Biochemist: What surface does this nanobody cover on its target, a RidA family protein from Actinomycetes?

Structural biologist: A mostly helical patch with neighbouring loops, mixing hydrophobic and acidic side chains. Every structure and binding outcome here is computed, not measured.

Biochemist: The target is MTITIETTPVDETGRLVHAEDATAQLCLAFARLESALAARGLGASAITGLLVRTCTPADPSDLADLVEEWLDGAPVPVDLVGVAHLALPGMLVELSAQVPFTHSDPDPKDRP

The starting nanobody, numbered sequentially along its chain, is EVQLVESGGGLVQAGGSLRLSCVASGITFSTPILAWYRQPPGNERDWVATIMRRTATPADSVKGRFTVSRDNAKNTLYLQMNSLEPEDTATYYCWDFDEEIWGQGTLVTVSS

A model of the two together, with the target as the first chain:
Amino acid sequence: MTITIETTPVDETGRLVHAEDATAQLCLAFARLESALAARGLGASAITGLLVRTCTPADPSDLADLVEEWLDGAPVPVDLVGVAHLALPGMLVELSAQVPFTHSDPDPKDRP
Amino acid sequence: EVQLVESGGGLVQAGGSLRLSCVASGITFSTPILAWYRQPPGNERDWVATIMRRTATPADSVKGRFTVSRDNAKNTLYLQMNSLEPEDTATYYCWDFDEEIWGQGTLVTVSS
């Protein structure tokens, strides 16, 4: 069983940061993905599929290079896909990572 | 024991410069993504900048004034702050996304 972790370039208040800068947005989305993986005791090598959605394919090689830098040799299948728009004005990047579900994951219903 | 220790803060006049350091002990920086955050007096922590292995991404409010770097041989993260403004007054923290730990912080006070 897998779950999907989606991360976007928003800060902890839900605000888009780095509008119009796809490289900065990707870095932040990766930082949030790394935090979400670490909360589950996982690293990048646990990802079974990584989808990078972008609104601006005009320079996809820079985004692909940054993805490769983040993976640092982890054998993760990656799709880099151009889309017409994302959830917020100025948002250029969204990550979706499929990871194994673990029985140590917190159950949302257990919150008080 | 795992610790992050920030240093280099102090009192500086507007327009001045400071260089902050964050030294890790008990671990080697193992994540590709490290960050600086700051907490202005009476406010929440704000993101300042993130660095992957070689790609640094500053927040818009500090872009062009702050530079992040890392020296993995010394287990040290740096923040070079130039053209400081009173709005930069805050306690500065380093953060390791993989270890999910904060340092104790170093106070920067920028006087007009």

One design has asparagine in place of Arg53, valine in place of both Arg54 and Thr55, and tyrosine in place of Phe97. The three CDR2 residues hydrogen-bond to target Glu69, while Phe97 in CDR3 touches target Ala31, Glu34 and Ser35. Is it worth making if my goal is tighter predicted binding?

Structural biologist: No, it is predicted to bind far worse, and no reliable pose emerges. Removing two positive charges beside an acidic patch may contribute. The starting nanobody remains the current lead.

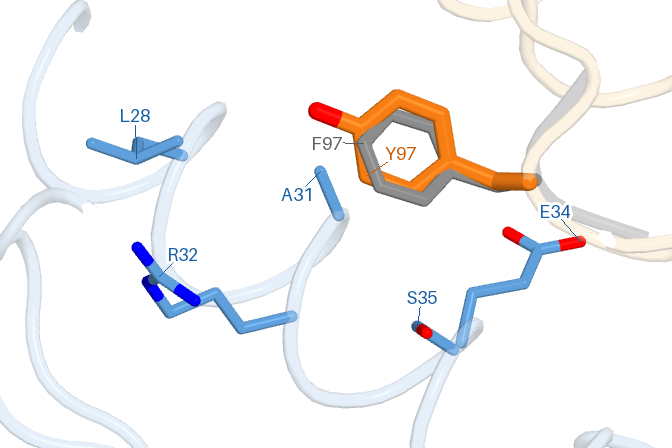
Tyrosine (orange) in place of Phe97 (gray), overlaid on the earlier pose near target Ala31, Glu34 and Ser35 (blue). Throughout, dashed lines are the polar contacts of just the one model drawn; the text follows the consensus of the predictions, so the two can differ.

Biochemist: Take histidine in place of Asp98, a CDR3 residue close to target Glu34. Stronger or weaker?

Structural biologist: Stronger, by prediction, so it becomes the current lead. The pose shifts, and His98 hydrogen-bonds to Glu34 and rests on target Ala31. A hydrogen bond likely replaces repulsion between two acids.

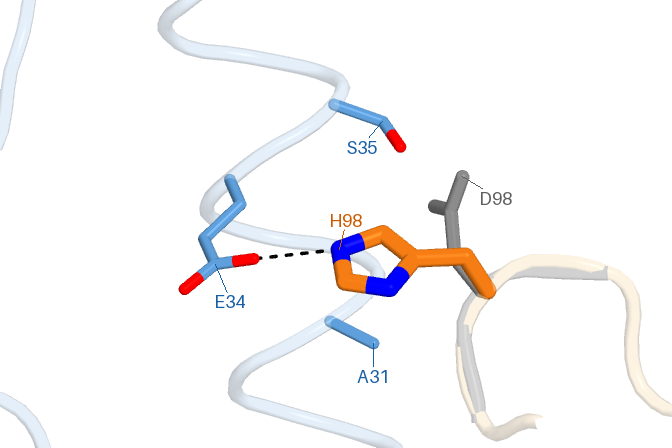
Histidine in place of Asp98, by target Ala31 and Glu34.

Biochemist: CDR3's Glu100 now touches target Leu28 and pairs with target Arg32. Is the design with glutamine in place of Glu100 expected to bind more strongly?

Structural biologist: No, it is predicted weaker. Glutamine only grazes target Ser35, and the lost salt bridge may be the cost.

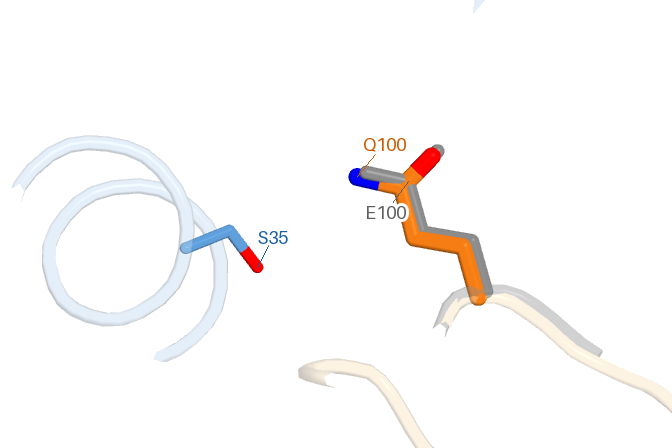
Glutamine in place of Glu100, near target Ser35.

Biochemist: Consider tyrosine in place of Met52, lysine in place of Arg54, leucine in place of Trp95 and methionine in place of Phe97. On the target, Met52 contacts Leu66 and Trp70, Arg54 Asp72, Trp95 His18, and Phe97 Ala24, Cys27 and Leu28. Worth synthesizing?

Structural biologist: No, predicted binding falls sharply, with no dependable pose. Losing two aromatic contacts is one possible cause.

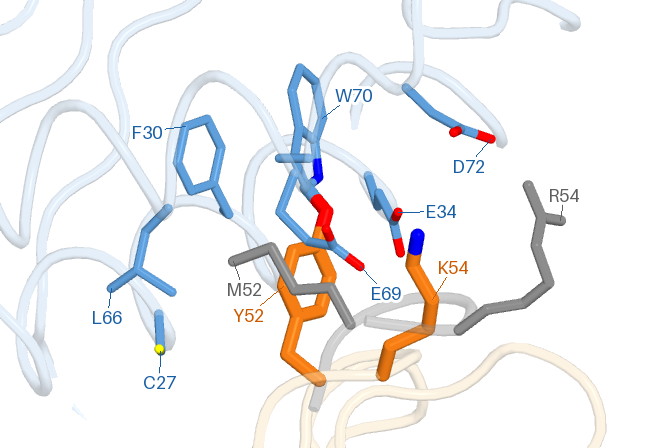
Tyrosine in place of Met52 and lysine in place of Arg54, near target Leu66, Trp70 and Asp72.

Biochemist: What about leucine in place of Met52, lysine in place of both Arg53 and Thr55, and glutamine in place of Glu100 again? Arg53 contacts target Trp70 and Asp72, and Thr55 bonds to target Glu69. Stronger or weaker?

Structural biologist: Far stronger in the prediction, making this the current lead. Leu52 packs against target Leu66 and Trp70, both lysines lie along Glu69, and Gln100 bonds to target Val10's backbone. Extra positive charge plausibly suits this acidic surface. No edit earns individual credit, though Gln100's result alone suggests that context matters.

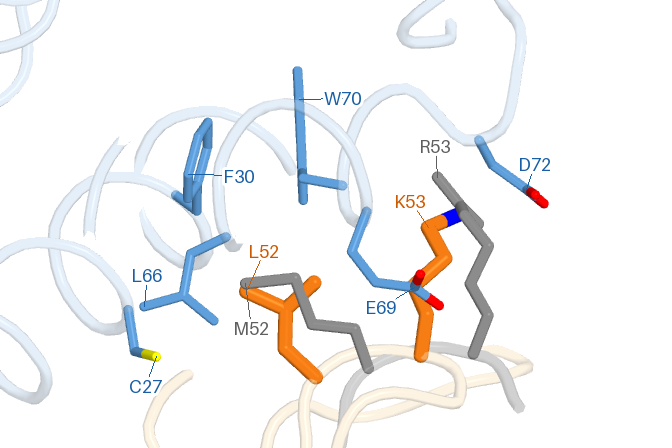
Leucine in place of Met52 and lysine in place of Arg53, by target Leu66, Glu69 and Trp70.

Biochemist: Now aspartate in place of Thr28, isoleucine in place of Phe29, and asparagine in place of both Ile33 and His98. In CDR1, Thr28 has no steady contact, Phe29 touches target Glu34, Ser35 and Ala38, and Ile33 covers target Cys27, Phe30 and Ala31. Any stronger?

Structural biologist: No, much weaker as modelled. Asp28 and Ile29 make no steady contact, Asn33 keeps only Ala31, and Asn98 loses the Glu34 bond. A polar residue probably covers that hydrophobic patch poorly.

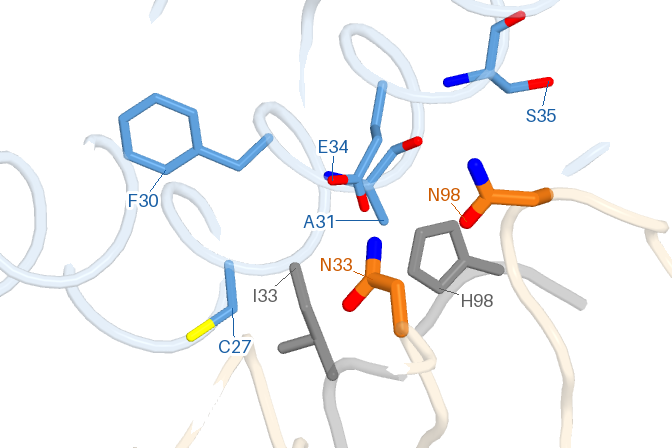
Asparagine in place of Ile33 and His98, near target Phe30, Ala31 and Glu34.

Biochemist: Take isoleucine in place of Phe29, with CDR2 carrying valine in place of Thr50, proline in place of Ala56 and lysine in place of Thr57. Thr50 touches target Cys27, Ala56 nothing consistently, and Thr57 brushes target Leu66. Worth making?

Structural biologist: Likely yes: predicted binding improves, and this becomes the current lead. Val50 packs on target Thr23 and Cys27, while Lys57 forms a salt bridge with target Asp62. Either could help. Ile29 and Pro56 have no lasting contacts.

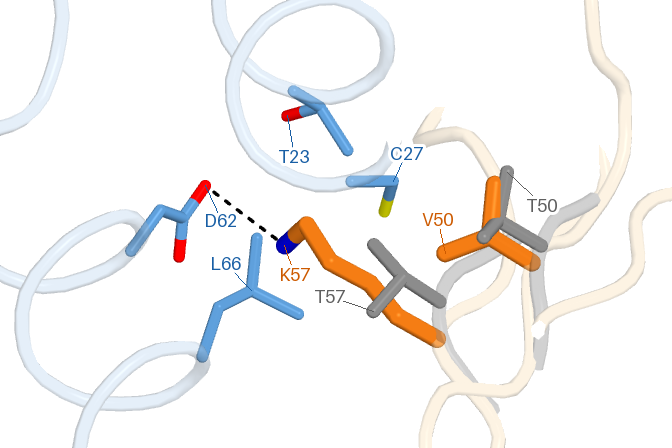
Lysine in place of Thr57 and valine in place of Thr50, by target Thr23, Cys27 and Asp62.

Biochemist: Is phenylalanine in place of His98, the partner of target Glu34, stronger or weaker?

Structural biologist: Predicted weaker. It touches only target Ser35, and its ring cannot supply histidine's hydrogen bond, which likely matters.

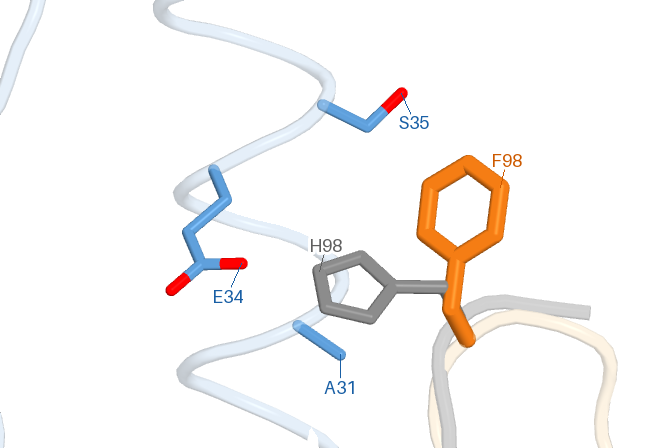
Phenylalanine in place of His98, near target Glu34 and Ser35.

Biochemist: Does leucine in place of Phe97, over target Ala24, Cys27 and Leu28, strengthen predicted binding?

Structural biologist: No, computed binding drops steeply. Leucine trades Ala24 for target Ala31, and the binder's Lys57 loses its salt bridge. The broad ring may seat the whole interface.

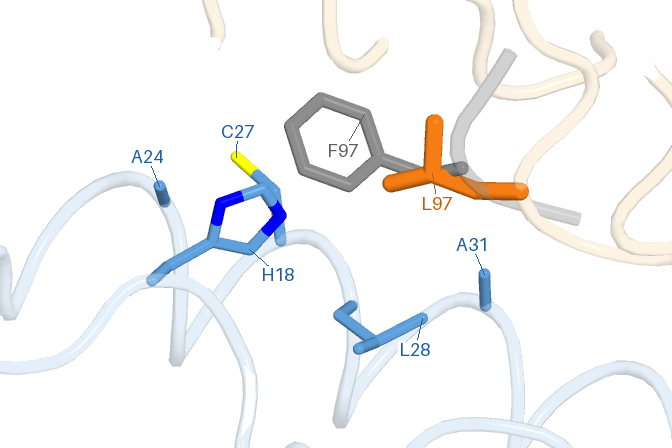
Leucine in place of Phe97, by target Ala24, Cys27 and Leu28.

Biochemist: Consider valine in place of Ile29, arginine in place of Lys53, leucine in place of Lys55 and glutamate in place of Lys57. Ile29 is free, Lys53 touches target Glu69 and Trp70, Lys55 makes a backbone bond with Glu69, and Lys57 pairs with target Asp62. Worth synthesizing?

Structural biologist: No, it is predicted to bind worse. Arg53 adds backbone bonds and Leu55 packs against target Leu66, but Glu57 loses the salt bridge. Reduced positive charge may contribute.

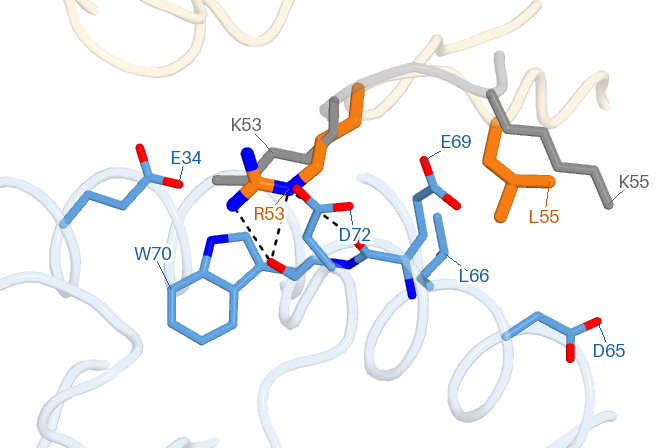
Arginine in place of Lys53 and leucine in place of Lys55, near target Leu66, Glu69 and Trp70.

Biochemist: Next, arginine in place of Lys53, proline in place of Lys57, and leucine in place of both Phe97 and Gln100. Gln100 reaches target Val10, Asp11 and Leu28. Stronger or weaker?

Structural biologist: Far weaker, by prediction. Arg53 pairs with target Glu34, but Pro57 loses target Asp62 and Leu100 merely skims target Glu12. Leu97, costly alone, could explain much of this.

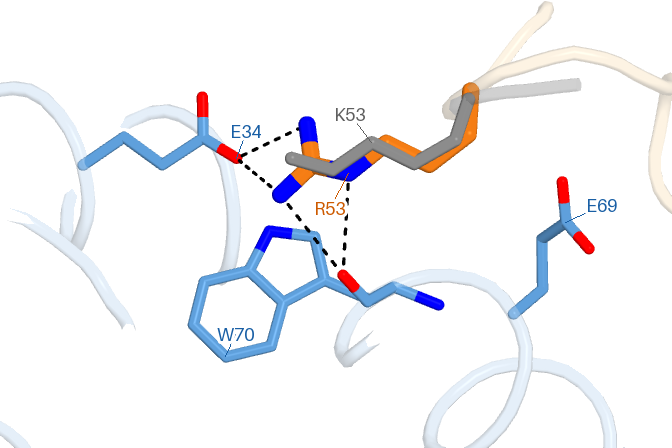
Arginine in place of Lys53, by target Glu34, Glu69 and Trp70.

Biochemist: Try alanine in place of Leu52, proline in place of Arg54, and glutamate in place of both Phe97 and Gln100. Leu52 contacts target Cys27, Phe30, Leu66 and Trp70, and Arg54 pairs with target Asp72. Stronger?

Structural biologist: No, it is predicted much weaker, without a trustworthy pose. Shrinking one hydrophobic anchor and charging another probably undermines the packing.

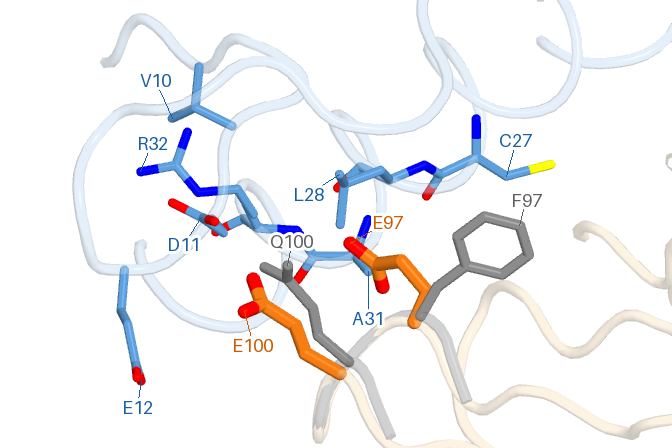
Glutamate in place of Phe97 and Gln100, overlaid on the earlier pose near target Asp11, Cys27 and Leu28.

Biochemist: Is arginine in place of Lys53, beside target Glu69 and Trp70, worth making alone?

Structural biologist: No, it is expected to bind worse, despite a new salt bridge to target Glu34 and a bond to Trp70's backbone. The binder's Leu52 loses target Cys27, but the contacts don't clearly explain the result.

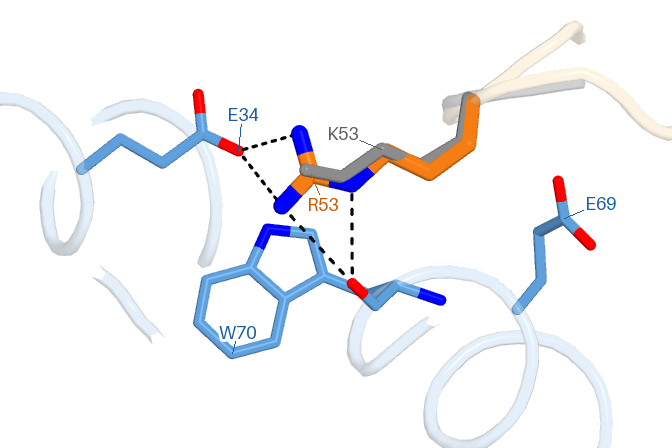
Arginine in place of Lys53 alone, near target Glu34, Glu69 and Trp70.

Biochemist: And methionine in place of Val50, which sits against target Thr23 and Cys27? Stronger or weaker?

Structural biologist: Much weaker as computed. Methionine keeps only Cys27, and the binder's Trp47 loses its bond to target Asp21. The longer chain may crowd this spot.

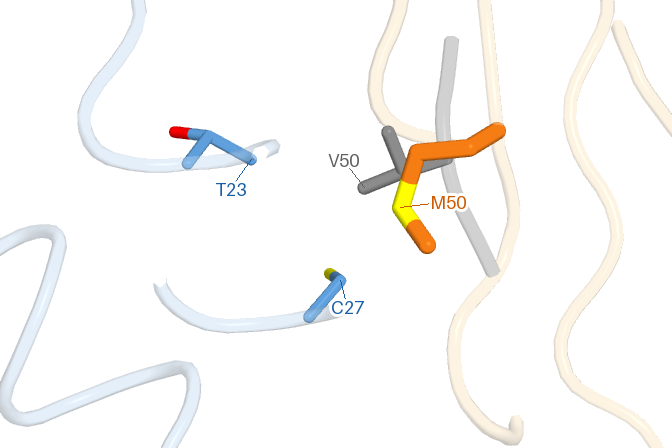
Methionine in place of Val50, by target Thr23 and Cys27.

Biochemist: Take asparagine in place of Ile33, glutamine in place of Leu52, lysine in place of Arg54 and arginine in place of Lys55. The first two touch target Phe30, the others target Glu69. Stronger?

Structural biologist: No, predicted weaker. Lys54 keeps the salt bridge to target Asp72, Arg55 gains one to Glu69, and Asn33 bonds to target Cys27's backbone. Neither Asn33 nor Gln52 covers Phe30, so lost hydrophobic packing may outweigh those gains.

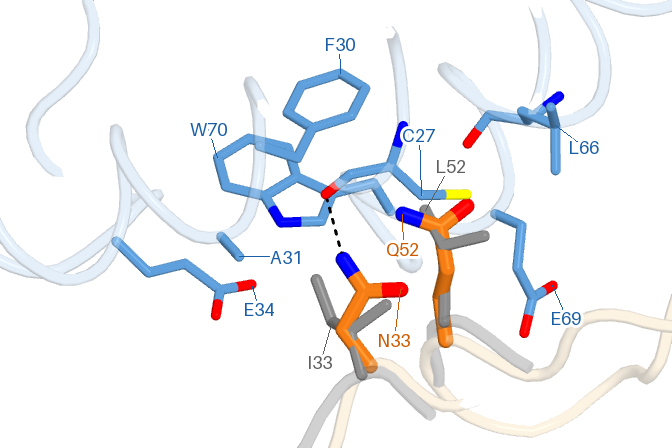
Glutamine in place of Leu52 and asparagine in place of Ile33, near target Cys27, Phe30 and Trp70.

Biochemist: What of leucine in place of Ile33, tyrosine in place of both Lys53 and Arg54, and glutamine in place of Phe97? The originals touch target Phe30, Trp70, Asp72 and Leu28, respectively. Worth synthesizing?

Structural biologist: No, expected binding is far worse, and no convincing pose appears. Losing the ring at 97 and two positive charges could both contribute.

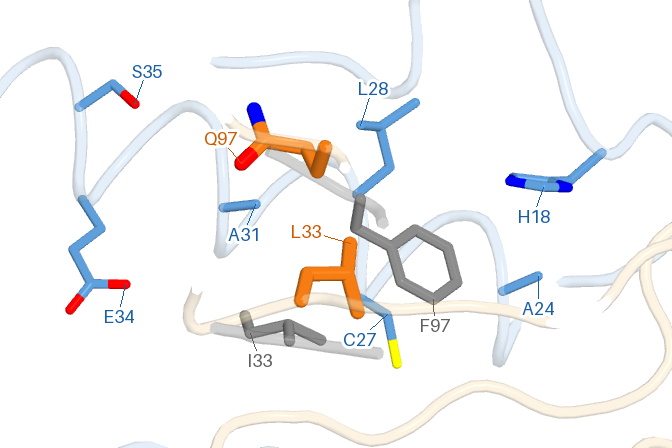
Glutamine in place of Phe97 and leucine in place of Ile33, near target Cys27, Leu28 and Ala31.

Biochemist: Consider leucine in place of Lys53, arginine in place of both Lys57 and Gln100, and asparagine in place of His98. Those residues meet target Trp70, Asp62, Val10 and Glu34, respectively. Stronger or weaker?

Structural biologist: Far weaker in the prediction. Asn98 still bonds to Glu34, and Arg57 swaps Asp62 for target Asp65 and Glu69. But Leu53 leaves Trp70, and Arg100 approaches target Arg32, where repulsion is plausible.

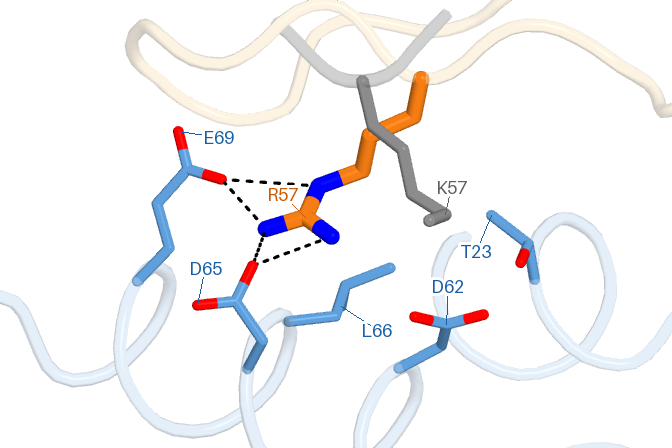
Arginine in place of Lys57, near target Asp62, Asp65 and Glu69.

Biochemist: Which design is best overall?

Structural biologist: The current lead, carrying Ile29, Val50, Leu52, Lys53, Lys55, Pro56, Lys57, His98 and Gln100. Its modelled interface is confident, and it is predicted to bind far better than the start.

Its sequence is EVQLVESGGGLVQAGGSLRLSCVASGITISTPILAWYRQPPGNERDWVAVILKRKPKPADSVKGRFTVSRDNAKNTLYLQMNSLEPEDTATYYCWDFHEQIWGQGTLVTVSS

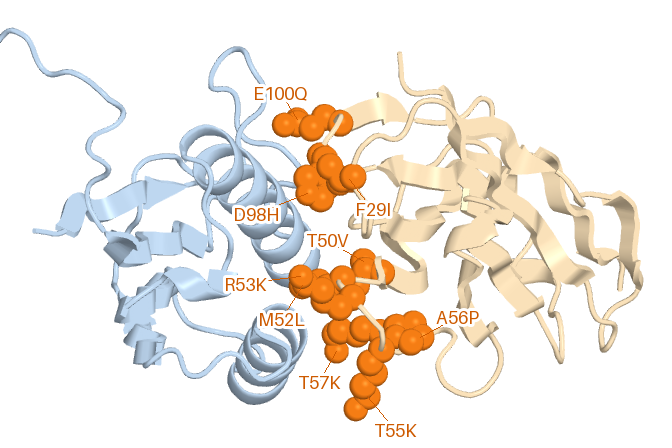
The final complex, with the target pale blue, the binder pale orange and the changed side chains as orange spheres.

Biochemist: So what does this target want?

Structural biologist: The predictions favor a hydrophobic centre: Phe97 over target Ala24, Cys27 and Leu28, compact Val50 beside target Thr23, and Ile33 and Leu52 against target Phe30. Around it, they favor lysines at 53, 55 and 57 and Arg54, facing target Asp62, Glu69 and Asp72, plus histidine at 98 for target Glu34. The binder's Trp95 bonds to target His18, and Gln100 to target Val10's backbone. Support is firmest at 50, 53, 97 and 98, each tested singly. The predictions argue against leucine at 97, methionine at 50, arginine at 53, aspartate or phenylalanine at 98 and, more tentatively, polar residues in the centre or fewer positive charges in CDR2.